Interviewer: The site on this bacterial ribosomal-protein-serine acetyltransferase combines a strand edge, with backbone groups needing hydrogen-bond partners, and greasy side chains needing cover. How does an 86-residue minibinder satisfy both?

The target sequence is: MSDCTSWLNSRSQMWSEGIEYDFVIFDTKDYAFLGGCAIDQINRKHNFANLGYWVRSSRAGQGIATAAVRLISRFGLETLGFTRLEIVAAVQNKASQRVAEKVGAIREGVHRNRHVVSDKIYDAVIFSLIPQDLQE

The starting binder is: MKFYFFNNDKVFVSKDDKLRKLSAKEAKKEFKKDAKKLLKTIEDNAEEIVEQAYKHFGSYKYTPEELKESFREFVEKVMNGELDIE

Predicted starting complex, target first:
Amino acid sequence: MSDCTSWLNSRSQMWSEGIEYDFVIFDTKDYAFLGGCAIDQINRKHNFANLGYWVRSSRAGQGIATAAVRLISRFGLETLGFTRLEIVAAVQNKASQRVAEKVGAIREGVHRNRHVVSDKIYDAVIFSLIPQDLQE
Amino acid sequence: MKFYFFNNDKVFVSKDDKLRKLSAKEAKKEFKKDAKKLLKTIEDNAEEIVEQAYKHFGSYKYTPEELKESFREFVEKVMNGELDIE
Repeated sequence: MSDCTSWLNSRSQMWSEGIEYDFVIFDTKDYAFLGGCAIDQINRKHNFANLGYWVRSSRAGQGIATAAVRLISRFGLETLGFTRLEIVAAVQNKASQRVAEKVGAIREGVHRNRHVVSDKIYDAVIFSLIPQDLQE
Repeated sequence: MKFYFFNNDKVFVSKDDKLRKLSAKEAKKEFKKDAKKLLKTIEDNAEEIVEQAYKHFGSYKYTPEELKESFREFVEKVMNGELDIE
């Protein structure tokens, strides 16, 4: 049995069931791979979700993450109808925090032991975006 | 700067500060000459994509081969006009 076929069905089902919305991002000019983003950790009862993103290190510092996050946050709030998106960035991850600031997300505070990566525990800064933040 | 955002069987293009989903006809027209280049990009970068996706998006895990096959199927659907409908 092909595990790839099973995986493909599960990803399509996750979108159709509104469990996760994930993307791989390419440049339109040359189809260069740039990074990824996702709207996940969805709370349907309270209508909010997490917004995650990353850009290839070879493409860092070119404004790509900021531009991509602006697009996906508008999609999540306007097209998908979430009333709140959260960006969670480890306190050490200044690049991600800077992107959140540049797109106009509001820093709400630091959550202790909020993020676990490879068995290491990190405090994380919580940012939010709501529909009013898209106005201008 | 313009982007394609790819999810499995859906593709969006950035326009006017918004993501707009391409129809099956639009996707076929958009990619008919460049589908091979798109697939090669995924095949060349699949391990990095998977590693970074796991690191940043949580506990979901897939293999590079699963990602490559996902894009092979996506390209096939685009060329056959079978891409996700609304």

Designer: It pairs its first strand with that edge and packs other strands and helices around it. Every structure and binding outcome here is computed, not measured.

Interviewer: Take tyrosine in place of the binder's Phe6, which pairs backbones with target Val24, and proline in place of Ala53, which grazes target Trp54. Does it stick better?

Designer: No, predicted binding is worse. Tyr6 keeps the pairing and meets target Phe26, while Pro53 rests on Trp54. Proline may strain its helix, but the two effects aren't separated.

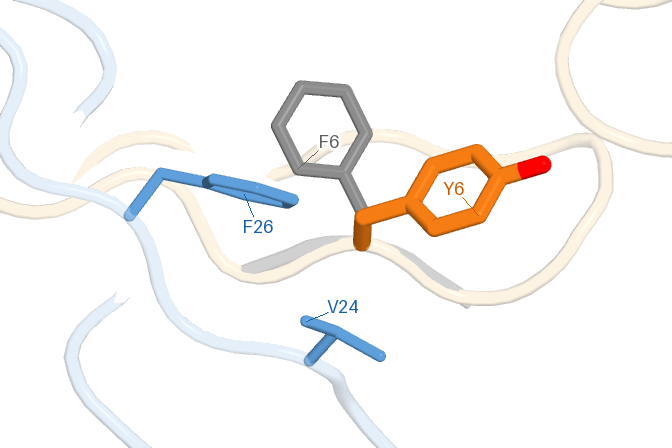
Tyrosine in place of Phe6 beside target Val24 and Phe26, with the old side chain gray, the new one orange and target residues blue. Dashes in these pictures mark polar contacts in a single prediction; the description keeps to bonds found in a majority of the models.

Interviewer: Glu48 lies against target Phe33 and forms a salt bridge with Arg56. With methionine there, is affinity lost or gained?

Designer: Neither, as modelled. Met48 touches both and adds target Trp54, perhaps offsetting the lost bridge.

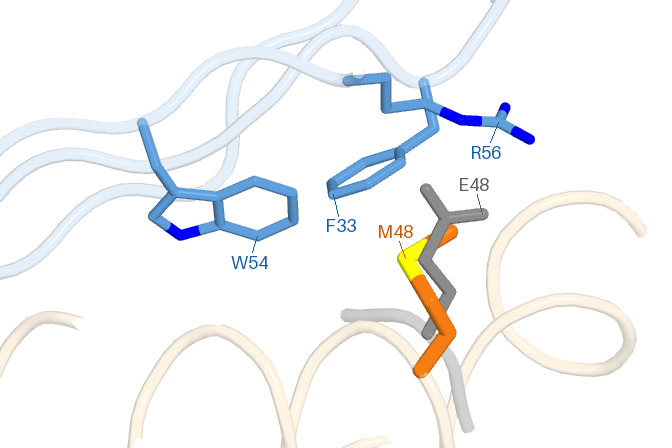
Methionine in place of Glu48, with target Phe33, Trp54 and Arg56.

Interviewer: Tyr4 pairs with target Phe26 and touches it, Thr28 and Tyr31. Asn7 touches target Trp15 and Phe23 and hydrogen-bonds to Asp22. With phenylalanine in place of Tyr4 and leucine in place of Asn7, is the binder less sticky?

Designer: No, it is predicted to be about equally sticky. Phe4 keeps the pairing but packs only against Thr28 and Tyr31. Leu7 trades hydrogen bonds for contact with target Tyr21, Asp22 and Phe23. Opposing effects could be cancelling.

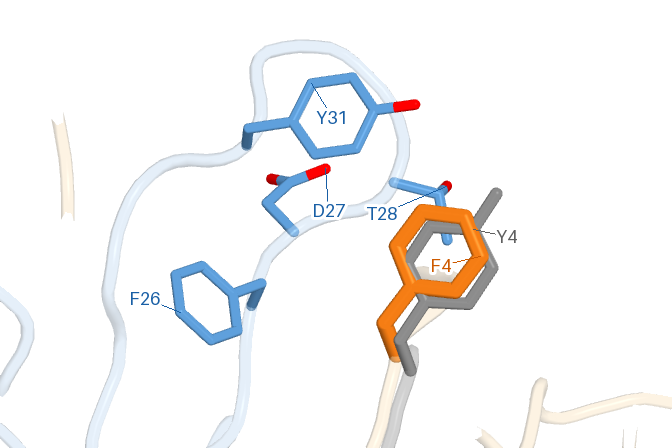
Phenylalanine in place of Tyr4, with target Phe26, Thr28 and Tyr31.

Interviewer: Glu66 touches target Cys4 and Trp7. Does binding go down with aspartate there?

Designer: No, computed binding stays level. Asp66 hydrogen-bonds to the Cys4 backbone but leaves Trp7 and nears the like-charged target Asp3, possibly an even trade.

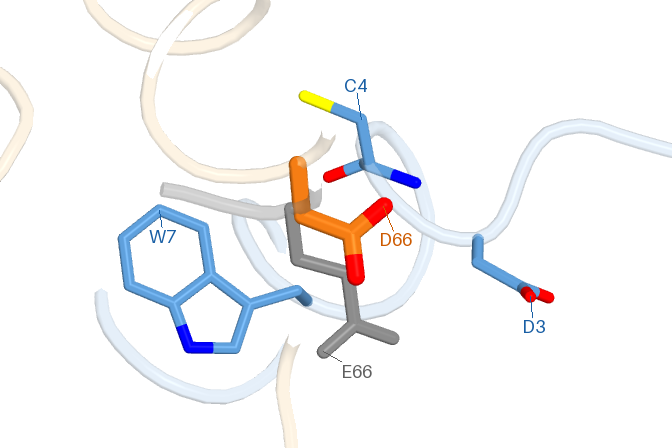
Aspartate in place of Glu66, with target Asp3, Cys4 and Trp7.

Interviewer: Asn45 rests on target Phe33 and hydrogen-bonds to Arg56. Does glycine there improve binding?

Designer: No, the prediction stays roughly where it was. Gly45 makes no lasting contact, suggesting those interactions contribute little.

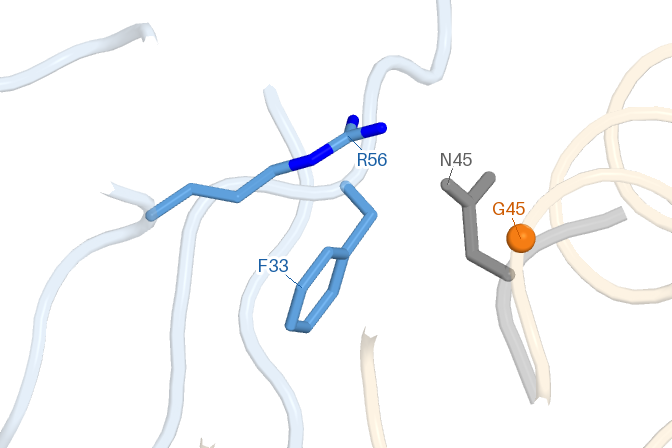
Glycine in place of Asn45, with target Phe33 and Arg56.

Interviewer: Consider phenylalanine in place of Ser14, which touches target Leu71, and tryptophan in place of Glu65, which brushes target Cys4. Loss or gain?

Designer: A large loss of predicted affinity. Both keep their contacts, but binder Phe12, Lys18 and Leu19 lose target Phe75, Arg74 and Leu71, respectively. Bulk at position 14 may crowd this patch, though the tryptophan could contribute.

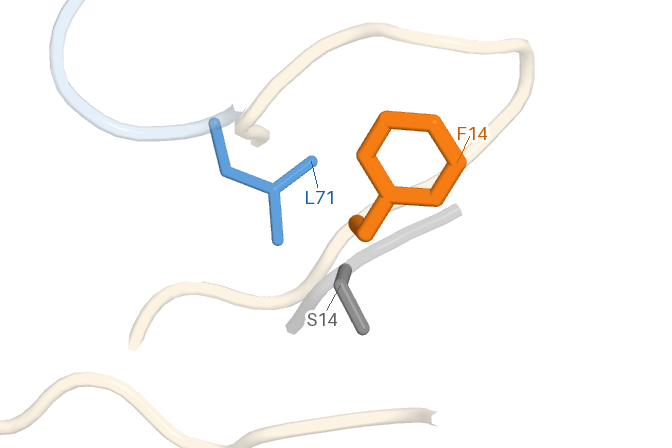
Phenylalanine in place of Ser14, with target Leu71.

Interviewer: Phe5 nestles among target Phe23, Ile25, Cys37, Ala68 and Leu71, and Leu19 covers target Leu71, Ile72 and Phe75. With asparagine in place of Phe5 and isoleucine in place of Leu19, is it less sticky?

Designer: Yes, far less in the model. The binder shifts, and its Lys2 loses hydrogen bonds to target Thr28. Ile19 keeps the same partners, whereas Asn5 moves toward target Trp15 and Asp22. Removing the ring from that greasy pocket is the likelier cause.

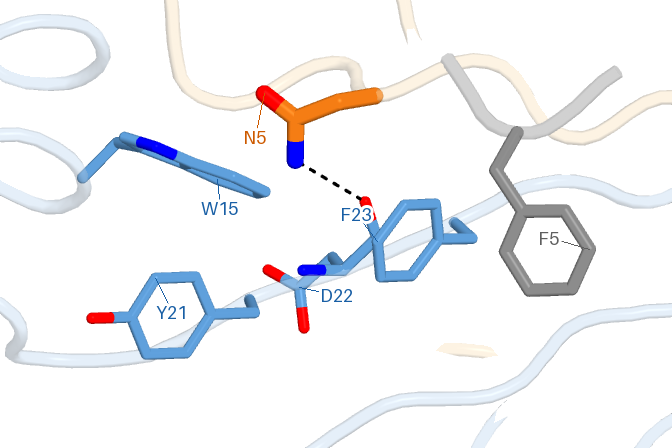
Asparagine in place of Phe5 near target Trp15, Asp22 and Phe23, with the old binder laid onto the new pose.

Interviewer: Try tryptophan in place of Tyr4, against target Phe26, Thr28 and Tyr31, and phenylalanine in place of His56, against target Trp54. Does binding drop?

Designer: Yes, it is predicted to drop. Both keep the same partners, so the contacts don't explain it.

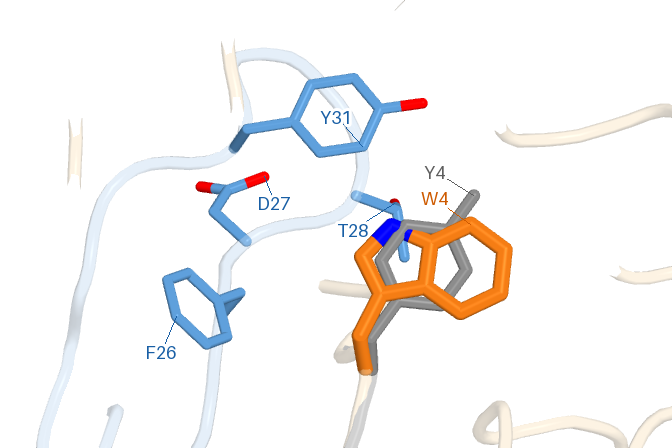
Tryptophan in place of Tyr4, with target Phe26, Thr28 and Tyr31.

Interviewer: Asp34 touches and hydrogen-bonds to target Tyr31, and Leu38 covers target Phe26. Do asparagine in place of Asp34 and glycine in place of Leu38 help?

Designer: No, modelled binding worsens. Asn34 loses the hydrogen bond, and Gly38 hardly reaches Phe26. Uncovering that ring, or loosening the binder's helix, may be the cost.

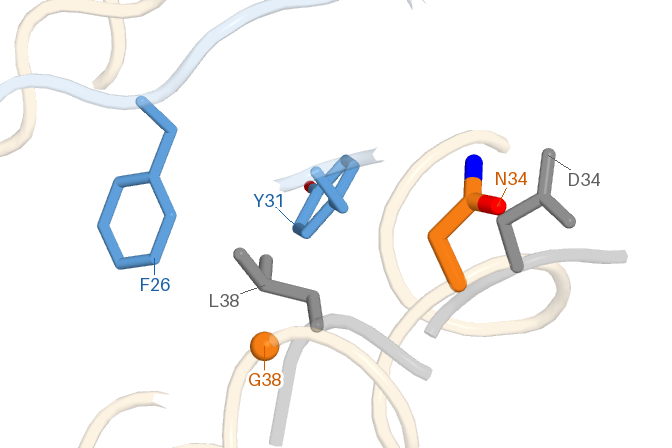
Asparagine in place of Asp34 and glycine in place of Leu38, with target Phe26 and Tyr31.

Interviewer: What about phenylalanine alone in place of Tyr4, beside target Phe26, Thr28 and Tyr31? Is affinity lost or gained?

Designer: It gains predicted affinity and becomes the parent sequence. Phe4 keeps the pairing and its contacts with Thr28 and Tyr31, and binder Asn8 hydrogen-bonds to the target's Leu8 backbone. The hydroxyl seems unnecessary, and Leu7 probably masked this benefit earlier.

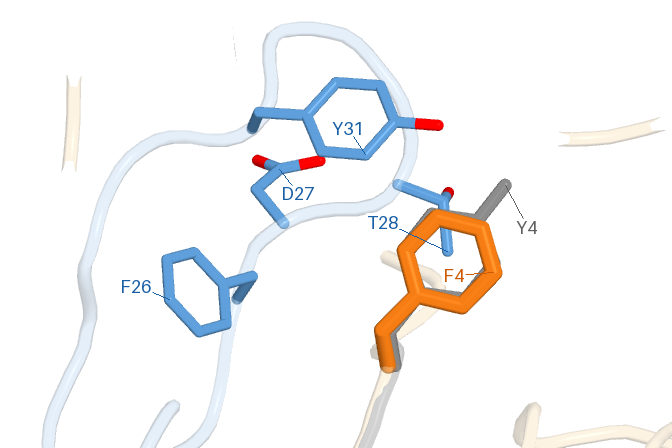
Phenylalanine in place of Tyr4, with target Phe26, Thr28 and Tyr31.

Interviewer: In this parent, Phe6 pairs with target Val24 and touches Phe26, while Asp34 touches target Tyr31. With isoleucine in place of Phe6 and glycine in place of Asp34, is it less sticky?

Designer: No, it is computed to be stickier, and both carry forward. Ile6 keeps the same contacts. Gly34 only skims Tyr31, which gains a hydrogen bond with binder Glu30. Isoleucine's preference for strands may help, but neither substitution is isolated.

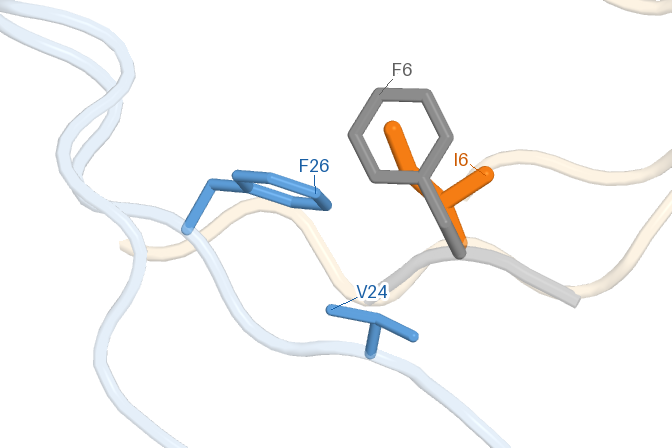
Isoleucine in place of Phe6, with target Val24 and Phe26.

Interviewer: Lys18 lies against target Arg74. Does binding fall with arginine there?

Designer: No, it holds level in the prediction. Arg18 forms a salt bridge with target Glu78, perhaps offset by repulsion from Arg74.

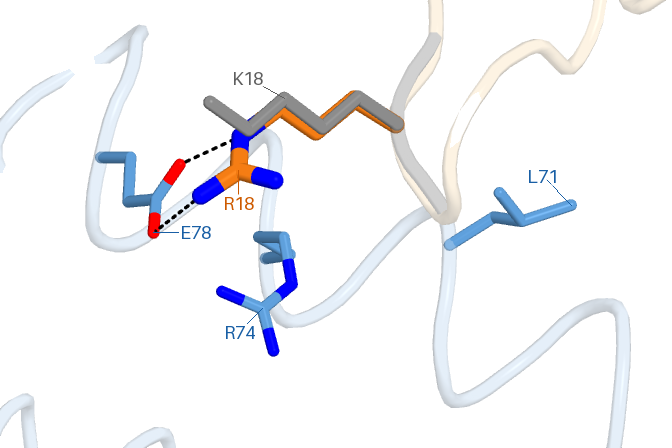
Arginine in place of Lys18, with target Arg74 and Glu78.

Interviewer: Take leucine in place of Phe5, in the pocket between target Phe23 and Leu71, and aspartate in place of Asn7, which hydrogen-bonds to target Asp22. Does it stick better?

Designer: No, predicted binding is worse. Leu5 no longer reaches target Ala68 or Leu71, and Asp7 loses its hydrogen bonds while bringing negative charge to Asp22. Either could hurt.

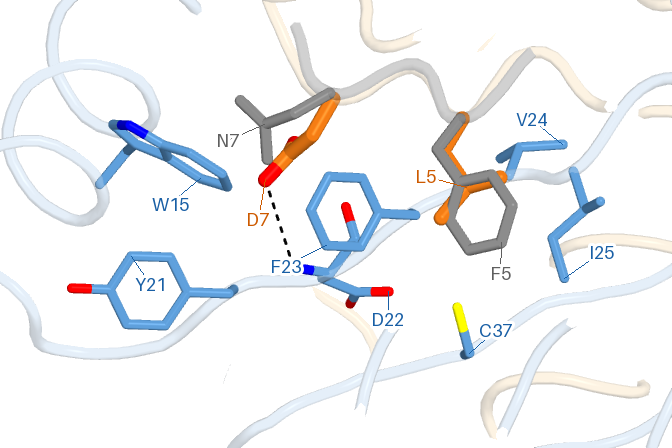
Leucine in place of Phe5 and aspartate in place of Asn7, with target Asp22, Phe23, Ile25 and Cys37.

Interviewer: Lys10 rests on target Trp15. Thr41 touches target Phe26 and Phe33 and hydrogen-bonds to the Tyr31 backbone. With arginine in place of Lys10 and aspartate in place of Thr41, is affinity lost or gained?

Designer: Modelled affinity rises, and both enter the parent sequence. Arg10 keeps Trp15 and hydrogen-bonds to target Ser12 and Ser16. Asp41 swaps the old contacts for target Ala32, a hydrogen bond to the Phe33 backbone and a salt bridge with Arg56. Either set of polar partners could explain the gain.

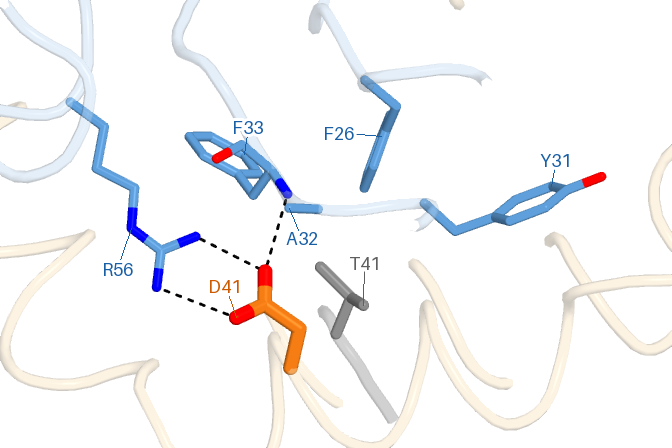
Aspartate in place of Thr41, with target Ala32, Phe33 and Arg56.

Interviewer: Leu19 now covers target Leu71 and Phe75, and Tyr62 touches target Trp7. With phenylalanine in place of Leu19 and isoleucine in place of Tyr62, is it less sticky?

Designer: Yes, by the prediction. Ile62 keeps Trp7, and Phe19 adds target Phe23 and Ile72. But binder Phe12 loses Phe75, and Asp17 loses its hydrogen bond to target Arg74. Crowding is plausible, though the smaller Ile62 may also matter.

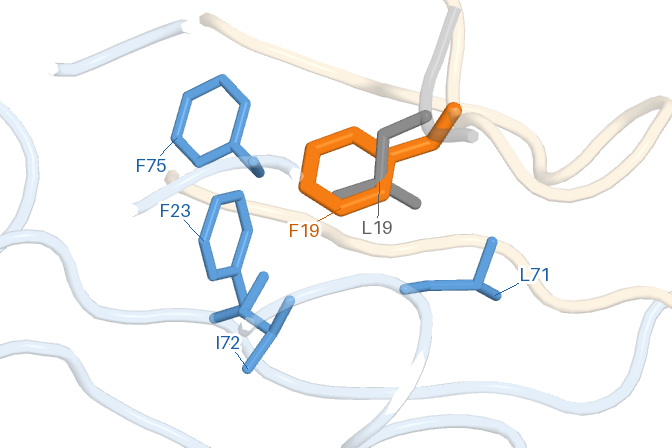
Phenylalanine in place of Leu19, with target Phe23, Leu71, Ile72 and Phe75.

Interviewer: Asn8 touches target Leu8 and Ser12 and hydrogen-bonds to Asn9, and Leu38 covers target Phe26. Does binding decline with glycine in place of Asn8 and methionine in place of Leu38?

Designer: No, computed binding is steady. Gly8 largely loses those contacts, which may be dispensable, while Met38 still covers Phe26.

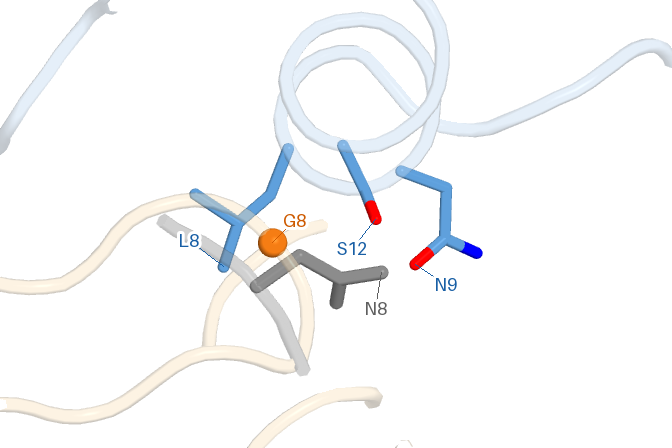
Glycine in place of Asn8, with target Leu8, Asn9 and Ser12.

Interviewer: Gln52 touches target Trp54 and hydrogen-bonds to Ser57. Does glutamate there improve binding?

Designer: No, the prediction is about unchanged. Glu52 keeps those interactions and touches target Arg56 without a salt bridge, so its charge apparently adds little.

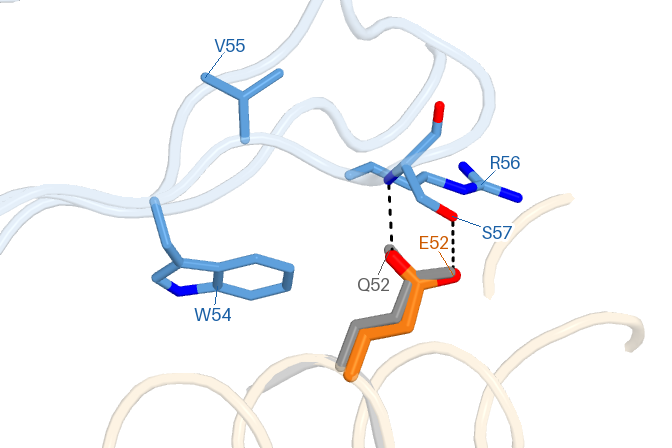
Glutamate in place of Gln52, with target Trp54, Arg56 and Ser57.

Interviewer: Which design is best overall?

Designer: The one carrying Phe4, Ile6, Arg10, Gly34 and Asp41. It is predicted to bind far better than the start, with a confidently modelled interface.

Its sequence is: MKFFFINNDRVFVSKDDKLRKLSAKEAKKEFKKGAKKLLKDIEDNAEEIVEQAYKHFGSYKYTPEELKESFREFVEKVMNGELDIE

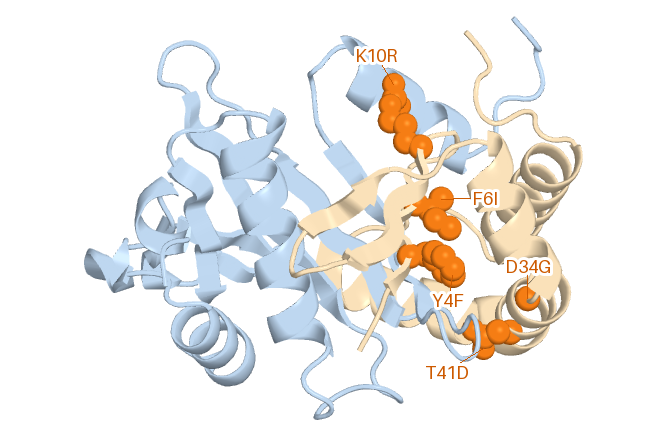
The whole final complex, target pale blue and binder pale orange, with side chains that differ from the start as orange spheres.

Interviewer: What does this target want from a binder?

Designer: The predictions favor a strand whose positions 2, 4 and 6 pair with target Thr28, Phe26 and Val24. Binder Phe3 and Phe5 fill the greasy surface around target Ile25 and Leu71, phenylalanine suits position 4, and leucine or methionine at 38 covers target Phe26. Around that core, they favor neutral, polar Asn7 and two pairs assessed only jointly: Ile6 with Gly34, and Arg10 with Asp41, which find hydrogen-bond and charge partners. Binder positions 18, 45, 48, 52 and 66 tolerate the substitutions tried.

They weigh against smaller or polar residues at 5, bulky rings at 14 or 19, glycine at 38 and proline at 53, although each warning comes from a double substitution.